Mutating a nanobody against hydroxymethylglutaryl-CoA reductase

The starting design was a nanobody modelled against loops and neighboring strands of hydroxymethylglutaryl-CoA reductase from Chloroflexota. None of these binders was made or assayed, so all structures and binding outcomes are predictions.

Target, possibly a single domain: MISVPGFLLRRLYVNGSLKNATGGFEFELRNSLGSGYSQKVWPLKVDGDELQATGSYFIVDGKETAFSEVSPDNTFSLEVNKTITIWIDGVALEPGVHTIEMGFDVPGIGTMRFDFTDEVGDE

Starting nanobody: QLQLVESGGGLVQPGGSLRLSCAASGFTFKYFYMAWVRQPHGKGLEYIATIGWRGSKKWYSDSVKGRFTISRDNAKNTLYLQMNSLKPEDTAMYYCARLTGRSSNVRISYKGQGTQVTVSS

A model of the two together, with the target as the first chain:
Amino acid sequence: MISVPGFLLRRLYVNGSLKNATGGFEFELRNSLGSGYSQKVWPLKVDGDELQATGSYFIVDGKETAFSEVSPDNTFSLEVNKTITIWIDGVALEPGVHTIEMGFDVPGIGTMRFDFTDEVGDE
Amino acid sequence: QLQLVESGGGLVQPGGSLRLSCAASGFTFKYFYMAWVRQPHGKGLEYIATIGWRGSKKWYSDSVKGRFTISRDNAKNTLYLQMNSLKPEDTAMYYCARLTGRSSNVRISYKGQGTQVTVSS
């Protein structure tokens, strides 16, 4: 089993981008590490618990892709230095500090996981 | 099952006041920004006030700023609009609206049946 240290993957997170919107919350990733792709994206964990959301989406250049659409036959890839917005529909975060965990499957490597901690401010 | 039910409209003289209420059910009210929108007879919808899900961030159109106050009570799942110094131009059907979406793409996801406000001598 090959494991990538979470602290390297954590650099994908755009510091300060975690925030509520209306009917959900969002944050940003920016790929500064290199081109890659995944064949499955796992549900987020928030503060240790798997998130119960109506939907979870990637948004790149205005195009929305559901986490559930990502598969071995429909992989998700990101060019270097593209910003991805993650939109979580149907649940909001209480103000304060939260830890978000992401996981995704990369062909040949396995499941890669990382987390980040940030504060959701007042609206 | 999702409902927004407005109340508190009526006939009032210029300079008068009204307080609108909107009872929400069928969704987790505290997760949503809310709005009051109005439609004068024969015209399109106009946003007049919005409020963030905690009730601290508010926006008002120039036509009502200083006269109207939006508020919410998340424990009671209720949205309010206090309307003071009413003018004939405020005559319209007033709707409670639920907003949804990312910060860059907010839209009305549900609008109630409305309550009529008529300001007339």

Numbering is sequential along each chain, with no antibody scheme. The nanobody sat around the target's Thr22 and Gly23, hydrogen bonding to them through the backbone of its own Tyr31, Tyr33, Leu99 and Gly101. Binder residues 53 to 57 gathered around the target's terminal Glu123, while binder Arg102 and Ser103 reached the strands. This design was the first baseline, the running best from which each candidate was made and against which it was judged.

The binder mutation Gly101→Trp severely compromised predicted affinity. Glycine had shared a backbone hydrogen bond with target Thr22, whereas the tryptophan candidate could not be placed reliably. So close an approach probably left little room for a side chain.

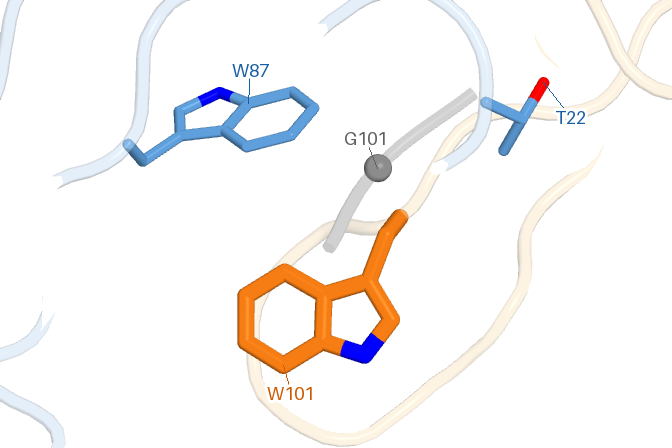
Gly101→Trp laid onto the baseline pose near target Thr22 and Trp87, with the old residue gray, the new orange and the target blue. Dashes in these pictures mark polar contacts in a single prediction; a bond that most other predictions lack is treated as absent in the text.

Following Gly101→Pro, computed binding was greatly reduced, and no dependable pose emerged. Proline lacks an amide hydrogen and restricts the backbone, either of which could have disrupted the bond to target Thr22.

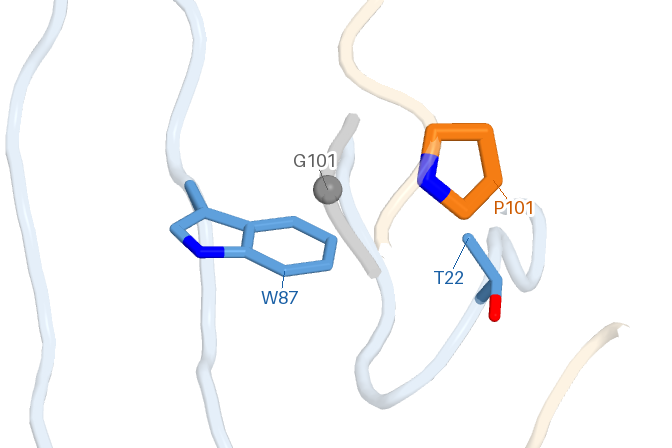
Gly101→Pro laid onto the baseline pose near target Thr22 and Trp87.

With Arg54→Gly, expected affinity held, and the baseline stayed. Glycine kept the backbone bond to target Glu123 but gave up packing against Pro95 and Glu123 and a salt bridge to Asp122. Elsewhere, target Glu26 traded hydrogen bonds with binder Ser103 for a salt bridge with binder Arg102, which may have compensated.

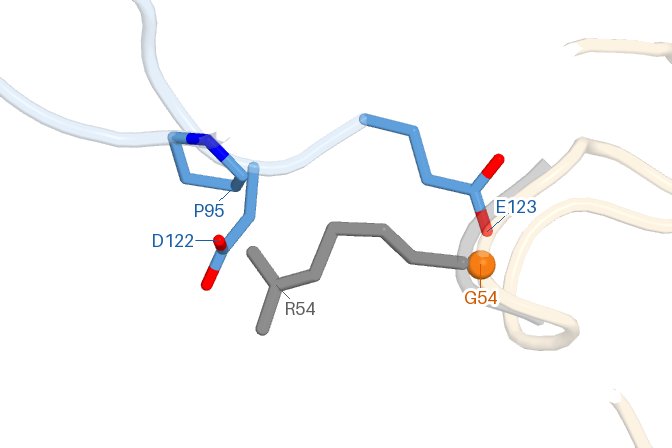
Arg54→Gly with target Pro95, Asp122 and Glu123.

The Thr100→Ile mutation weakened predicted affinity. Threonine had only grazed target Thr22 and Gly23, and with isoleucine the binding mode became uncertain. Those faint contacts did not explain the loss, though removing a polar group may have mattered.

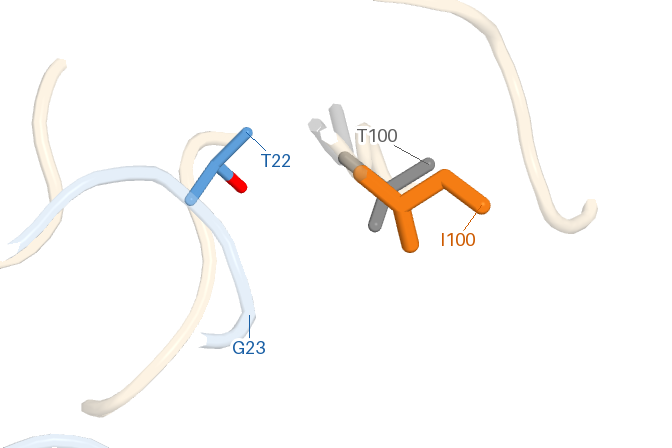
Thr100→Ile with target Thr22 and Gly23.

After Arg54→Lys, modelled binding was reduced. Arginine had engaged target Pro95, Asp122 and Glu123, but the lysine candidate had no trustworthy pose. Since lysine kept the charge and even glycine had been tolerated, the cause was unclear.

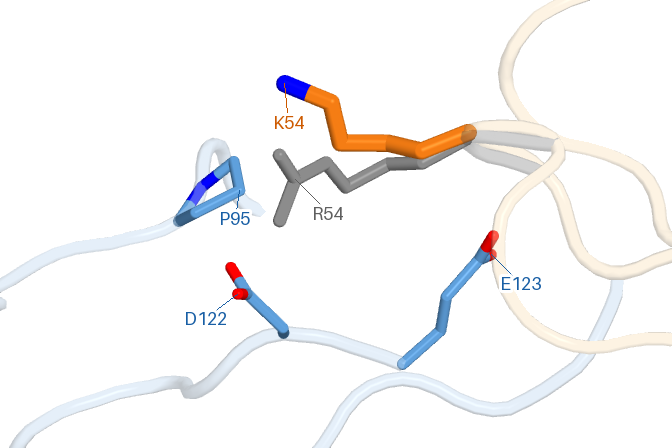
Arg54→Lys laid onto the baseline pose near target Pro95, Asp122 and Glu123.

With Trp53→Phe, computed affinity held, and tryptophan was retained. The smaller ring preserved packing against target Asn20 and the backbone bond to Glu123, and also lay against Ala21, Thr22 and Glu123. Binder Thr100 gained a hydrogen bond to target Thr22, but binder Gly55 and Lys57 lost backbone bonds to target Glu123, and binder Arg54 exchanged its salt bridge with target Asp122 for a hydrogen bond. Gains and losses apparently balanced.

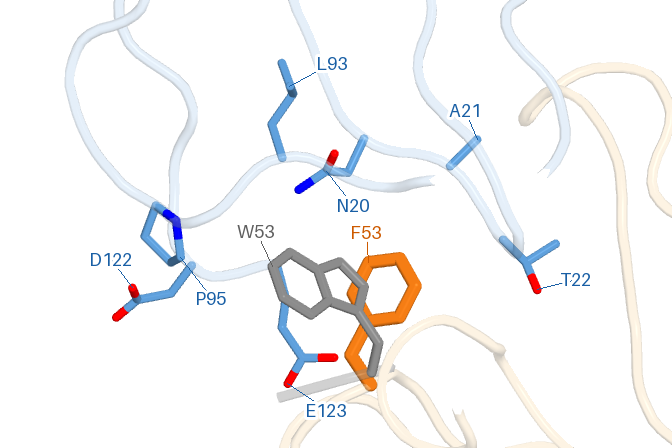
Trp53→Phe with target residues including Asn20, Ala21, Thr22 and Glu123.

The Thr100→His mutation greatly boosted predicted affinity, and this candidate became the baseline. Where threonine had scarcely reached the target, histidine rested against its Gly23 and hydrogen bonded to its Asp89. The imidazole probably suited this spot by offering both a flat face for packing and a hydrogen bond donor for the carboxylate.

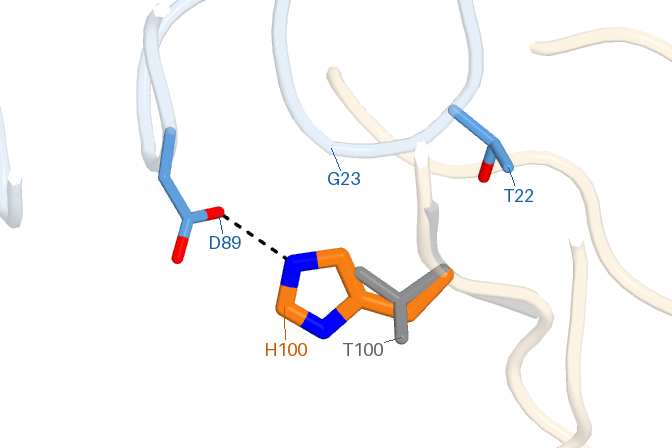
Thr100→His with target Thr22, Gly23 and Asp89.

Following Arg54→Lys on this new baseline, expected binding was essentially unaltered, and arginine stayed. Lysine kept the salt bridge to target Asp122 and the contacts with Glu123, while losing the Pro95 packing and a salt bridge that arginine now made to target Glu94. The mutation had hurt earlier, so perhaps binder His100 made the interface more forgiving.

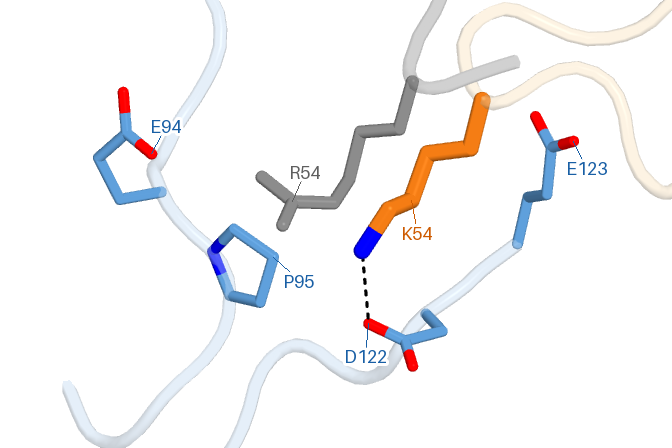
Arg54→Lys with target Glu94, Pro95, Asp122 and Glu123.

With Tyr33→Phe, modelled affinity held, leaving the baseline unchanged. Packing and backbone bonding to target Thr22 both survived, and binder Arg54 added packing against target Asp122. The tyrosine hydroxyl appeared dispensable.

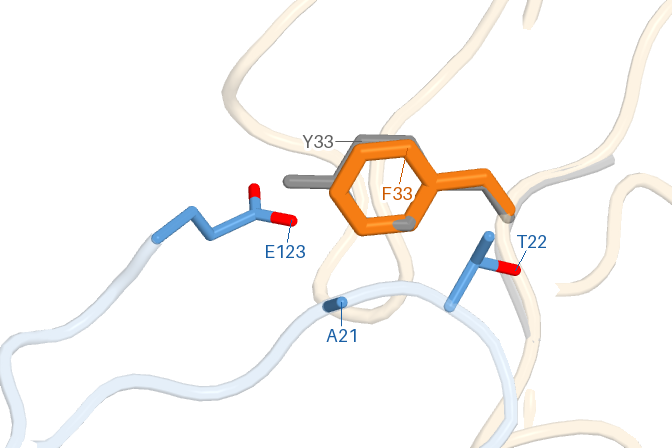
Tyr33→Phe with target Ala21, Thr22 and Glu123.

The His100→Gly mutation sharply lowered predicted affinity. The packing against target Gly23 and the hydrogen bond to Asp89 vanished, leaving a glancing contact with Thr22. This supported the idea that the histidine side chain had supplied the earlier gain.

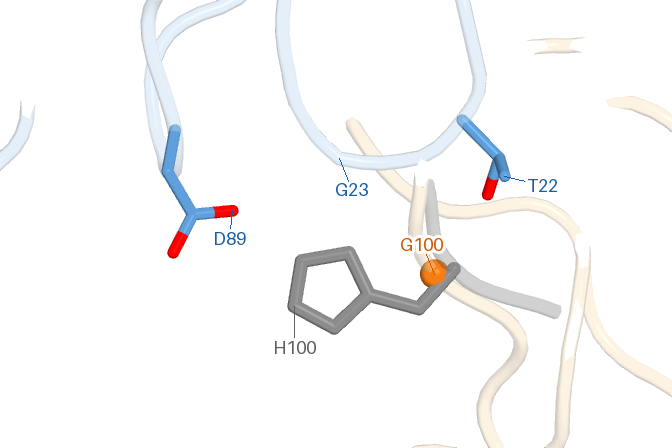
His100→Gly with target Thr22, Gly23 and Asp89.

After Arg102→Ile, computed binding was about the same, and the mutation was not kept. Like arginine, isoleucine lay against target Ile59 and Trp87, and it also met Glu26, while binder Arg54 gained packing against target Asp122. Arginine had probably served at position 102 mainly as a packing surface, which a hydrocarbon could also provide.

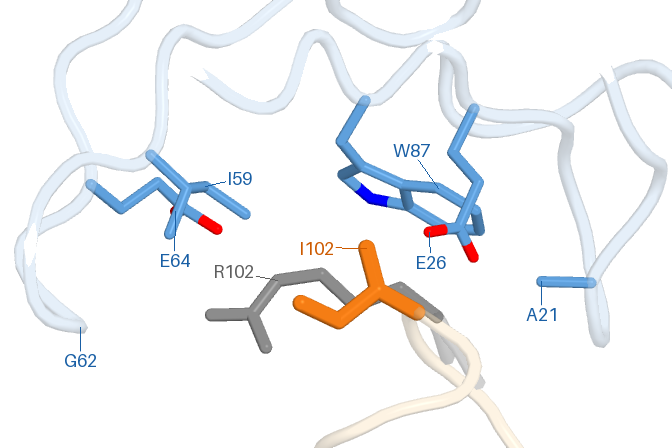
Arg102→Ile with target residues including Glu26, Ile59 and Trp87.

As a result of Ser103→Asn, expected affinity decreased. Serine had hydrogen bonded to target Glu26 through both backbone and side chain, whereas asparagine only brushed Lys19 and Glu26. Binder Arg102 gained packing and a salt bridge with that glutamate, apparently too little to replace a short, well-placed hydroxyl.

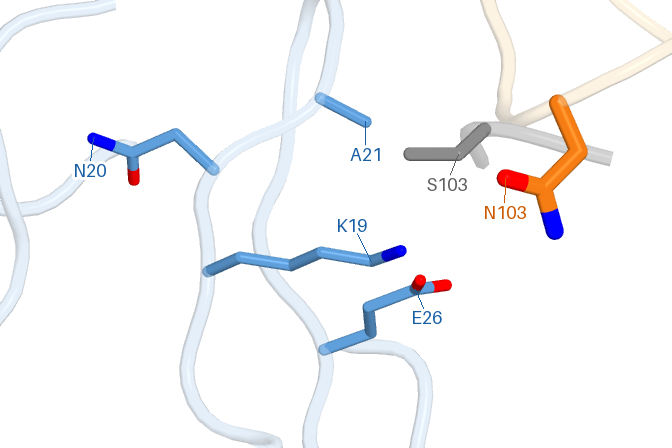
Ser103→Asn with target Lys19, Asn20, Ala21 and Glu26.

The Gly101→Trp mutation, repeated with binder His100 present, again cut predicted affinity drastically. No credible pose replaced the one in which glycine bonded to target Thr22. Even the improved interface seemed unable to accommodate the bulk.

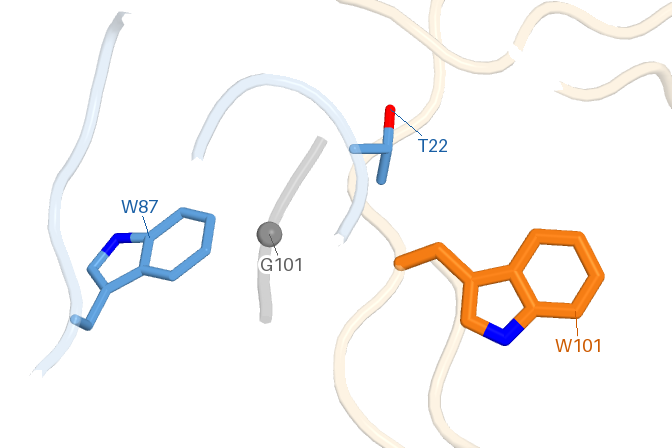
Gly101→Trp laid onto the baseline pose beside target Thr22 and Trp87.

Following Phe32→Gln, modelled binding was much reduced. The ring had covered target Gly23, and without it the nanobody's placement was uncertain. A flexible polar amide was probably a poor substitute for a flat ring over exposed backbone, though the ring may also have supported the binder's own loop.

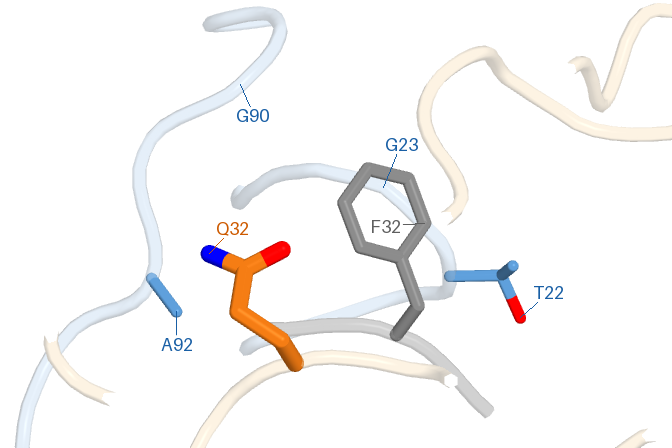
Phe32→Gln with target Thr22, Gly23, Gly90 and Ala92.

With Ser56→Asn, computed affinity held, and serine remained. The backbone bond to target Glu123 persisted, while the side-chain hydrogen bond gave way to packing, and binder Arg54 also settled against target Asp122. This hydroxyl seemed easier to replace than that of binder Ser103.

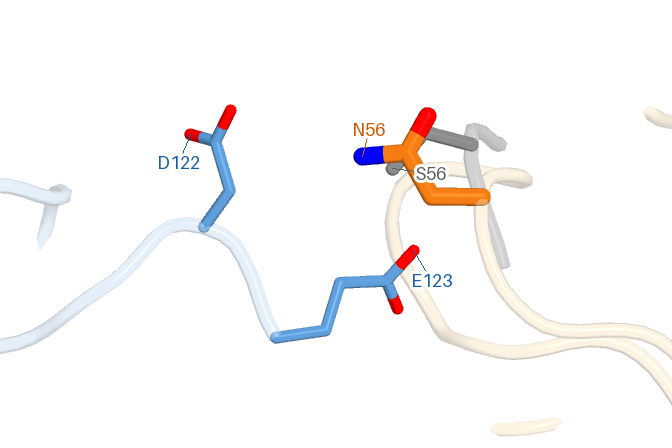
Ser56→Asn with target Asp122 and Glu123.

The Tyr33→Trp mutation raised predicted affinity and joined His100 in the baseline. Tryptophan kept the contacts with target Thr22, and added packing against Ala21 and a hydrogen bond to its backbone. The broader indole and its NH probably reached what neither tyrosine nor phenylalanine had.

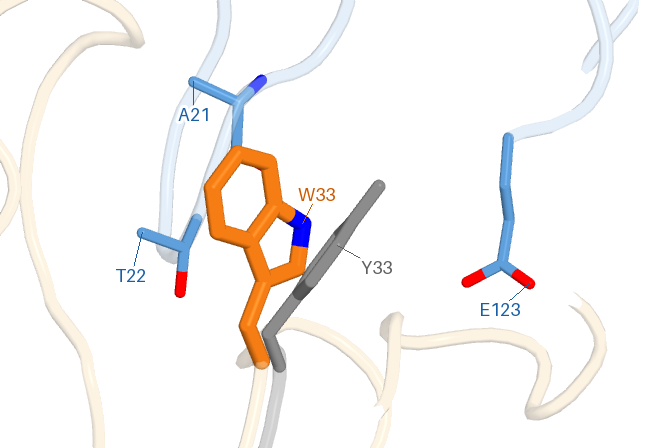
Tyr33→Trp with target Ala21, Thr22 and Glu123.

Following Trp53→Leu, expected binding was enhanced, and this candidate became the baseline. Leucine retained packing against target Asn20 and the backbone bond to Glu123, but lost the packing against Glu123 that tryptophan had by then acquired. The contacts did not explain the gain, although a smaller residue may have fitted better with binder Trp33 present.

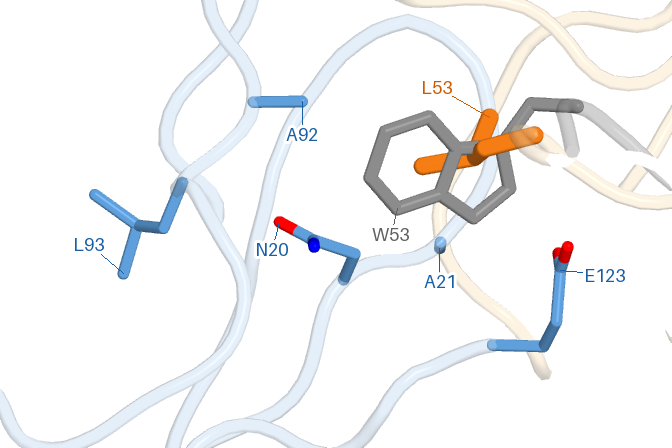
Trp53→Leu with target residues including Asn20, Ala21 and Glu123.

As a result of Gly101→Leu, predicted affinity fell steeply. The pose built on glycine's bond to target Thr22 gave way to no reliable arrangement. As with tryptophan and proline, the likely cause was a lack of space or a backbone shape that only glycine adopted easily.

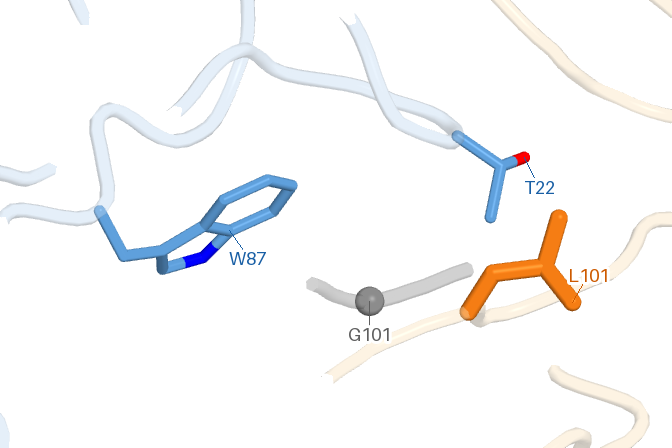
Gly101→Leu laid onto the baseline pose near target Thr22 and Trp87.

The best design overall carried Tyr33→Trp, Trp53→Leu and Thr100→His. Its interface was modelled with confidence, and it was predicted to bind far better than the start.

Final nanobody: QLQLVESGGGLVQPGGSLRLSCAASGFTFKYFWMAWVRQPHGKGLEYIATIGLRGSKKWYSDSVKGRFTISRDNAKNTLYLQMNSLKPEDTAMYYCARLHGRSSNVRISYKGQGTQVTVSS

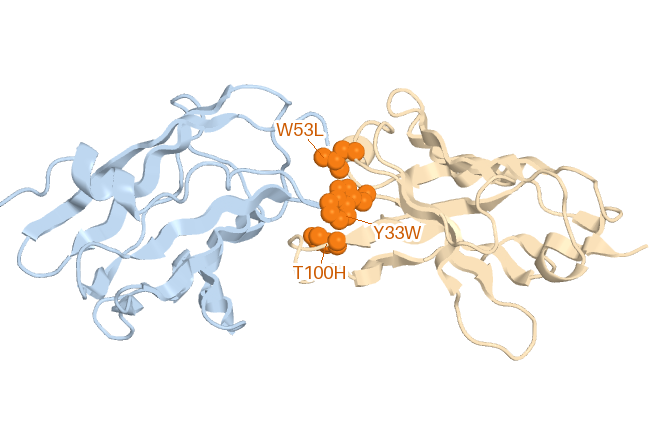
The final complex, with the target pale blue, the binder pale orange and the side chains that differ from the start as orange spheres.

For this target, the predictions favored a binder that closely enclosed the loop from Ala21 to Gly23. On the binder, that meant glycine at 101 for a close backbone approach, phenylalanine at 32 for flat packing, and rings that could both pack and hydrogen bond at 33 and 100: tryptophan toward target Ala21 and histidine toward target Gly23 and Asp89. They also favored leucine at binder position 53 and a small serine at 103 facing target Glu26. Binder positions 54, 56 and 102 were more permissive, although lysine at 54 was tolerated only once His100 was present. Above all, the predictions argued against replacing the binder's Gly101 or removing its rings at 32 and 100.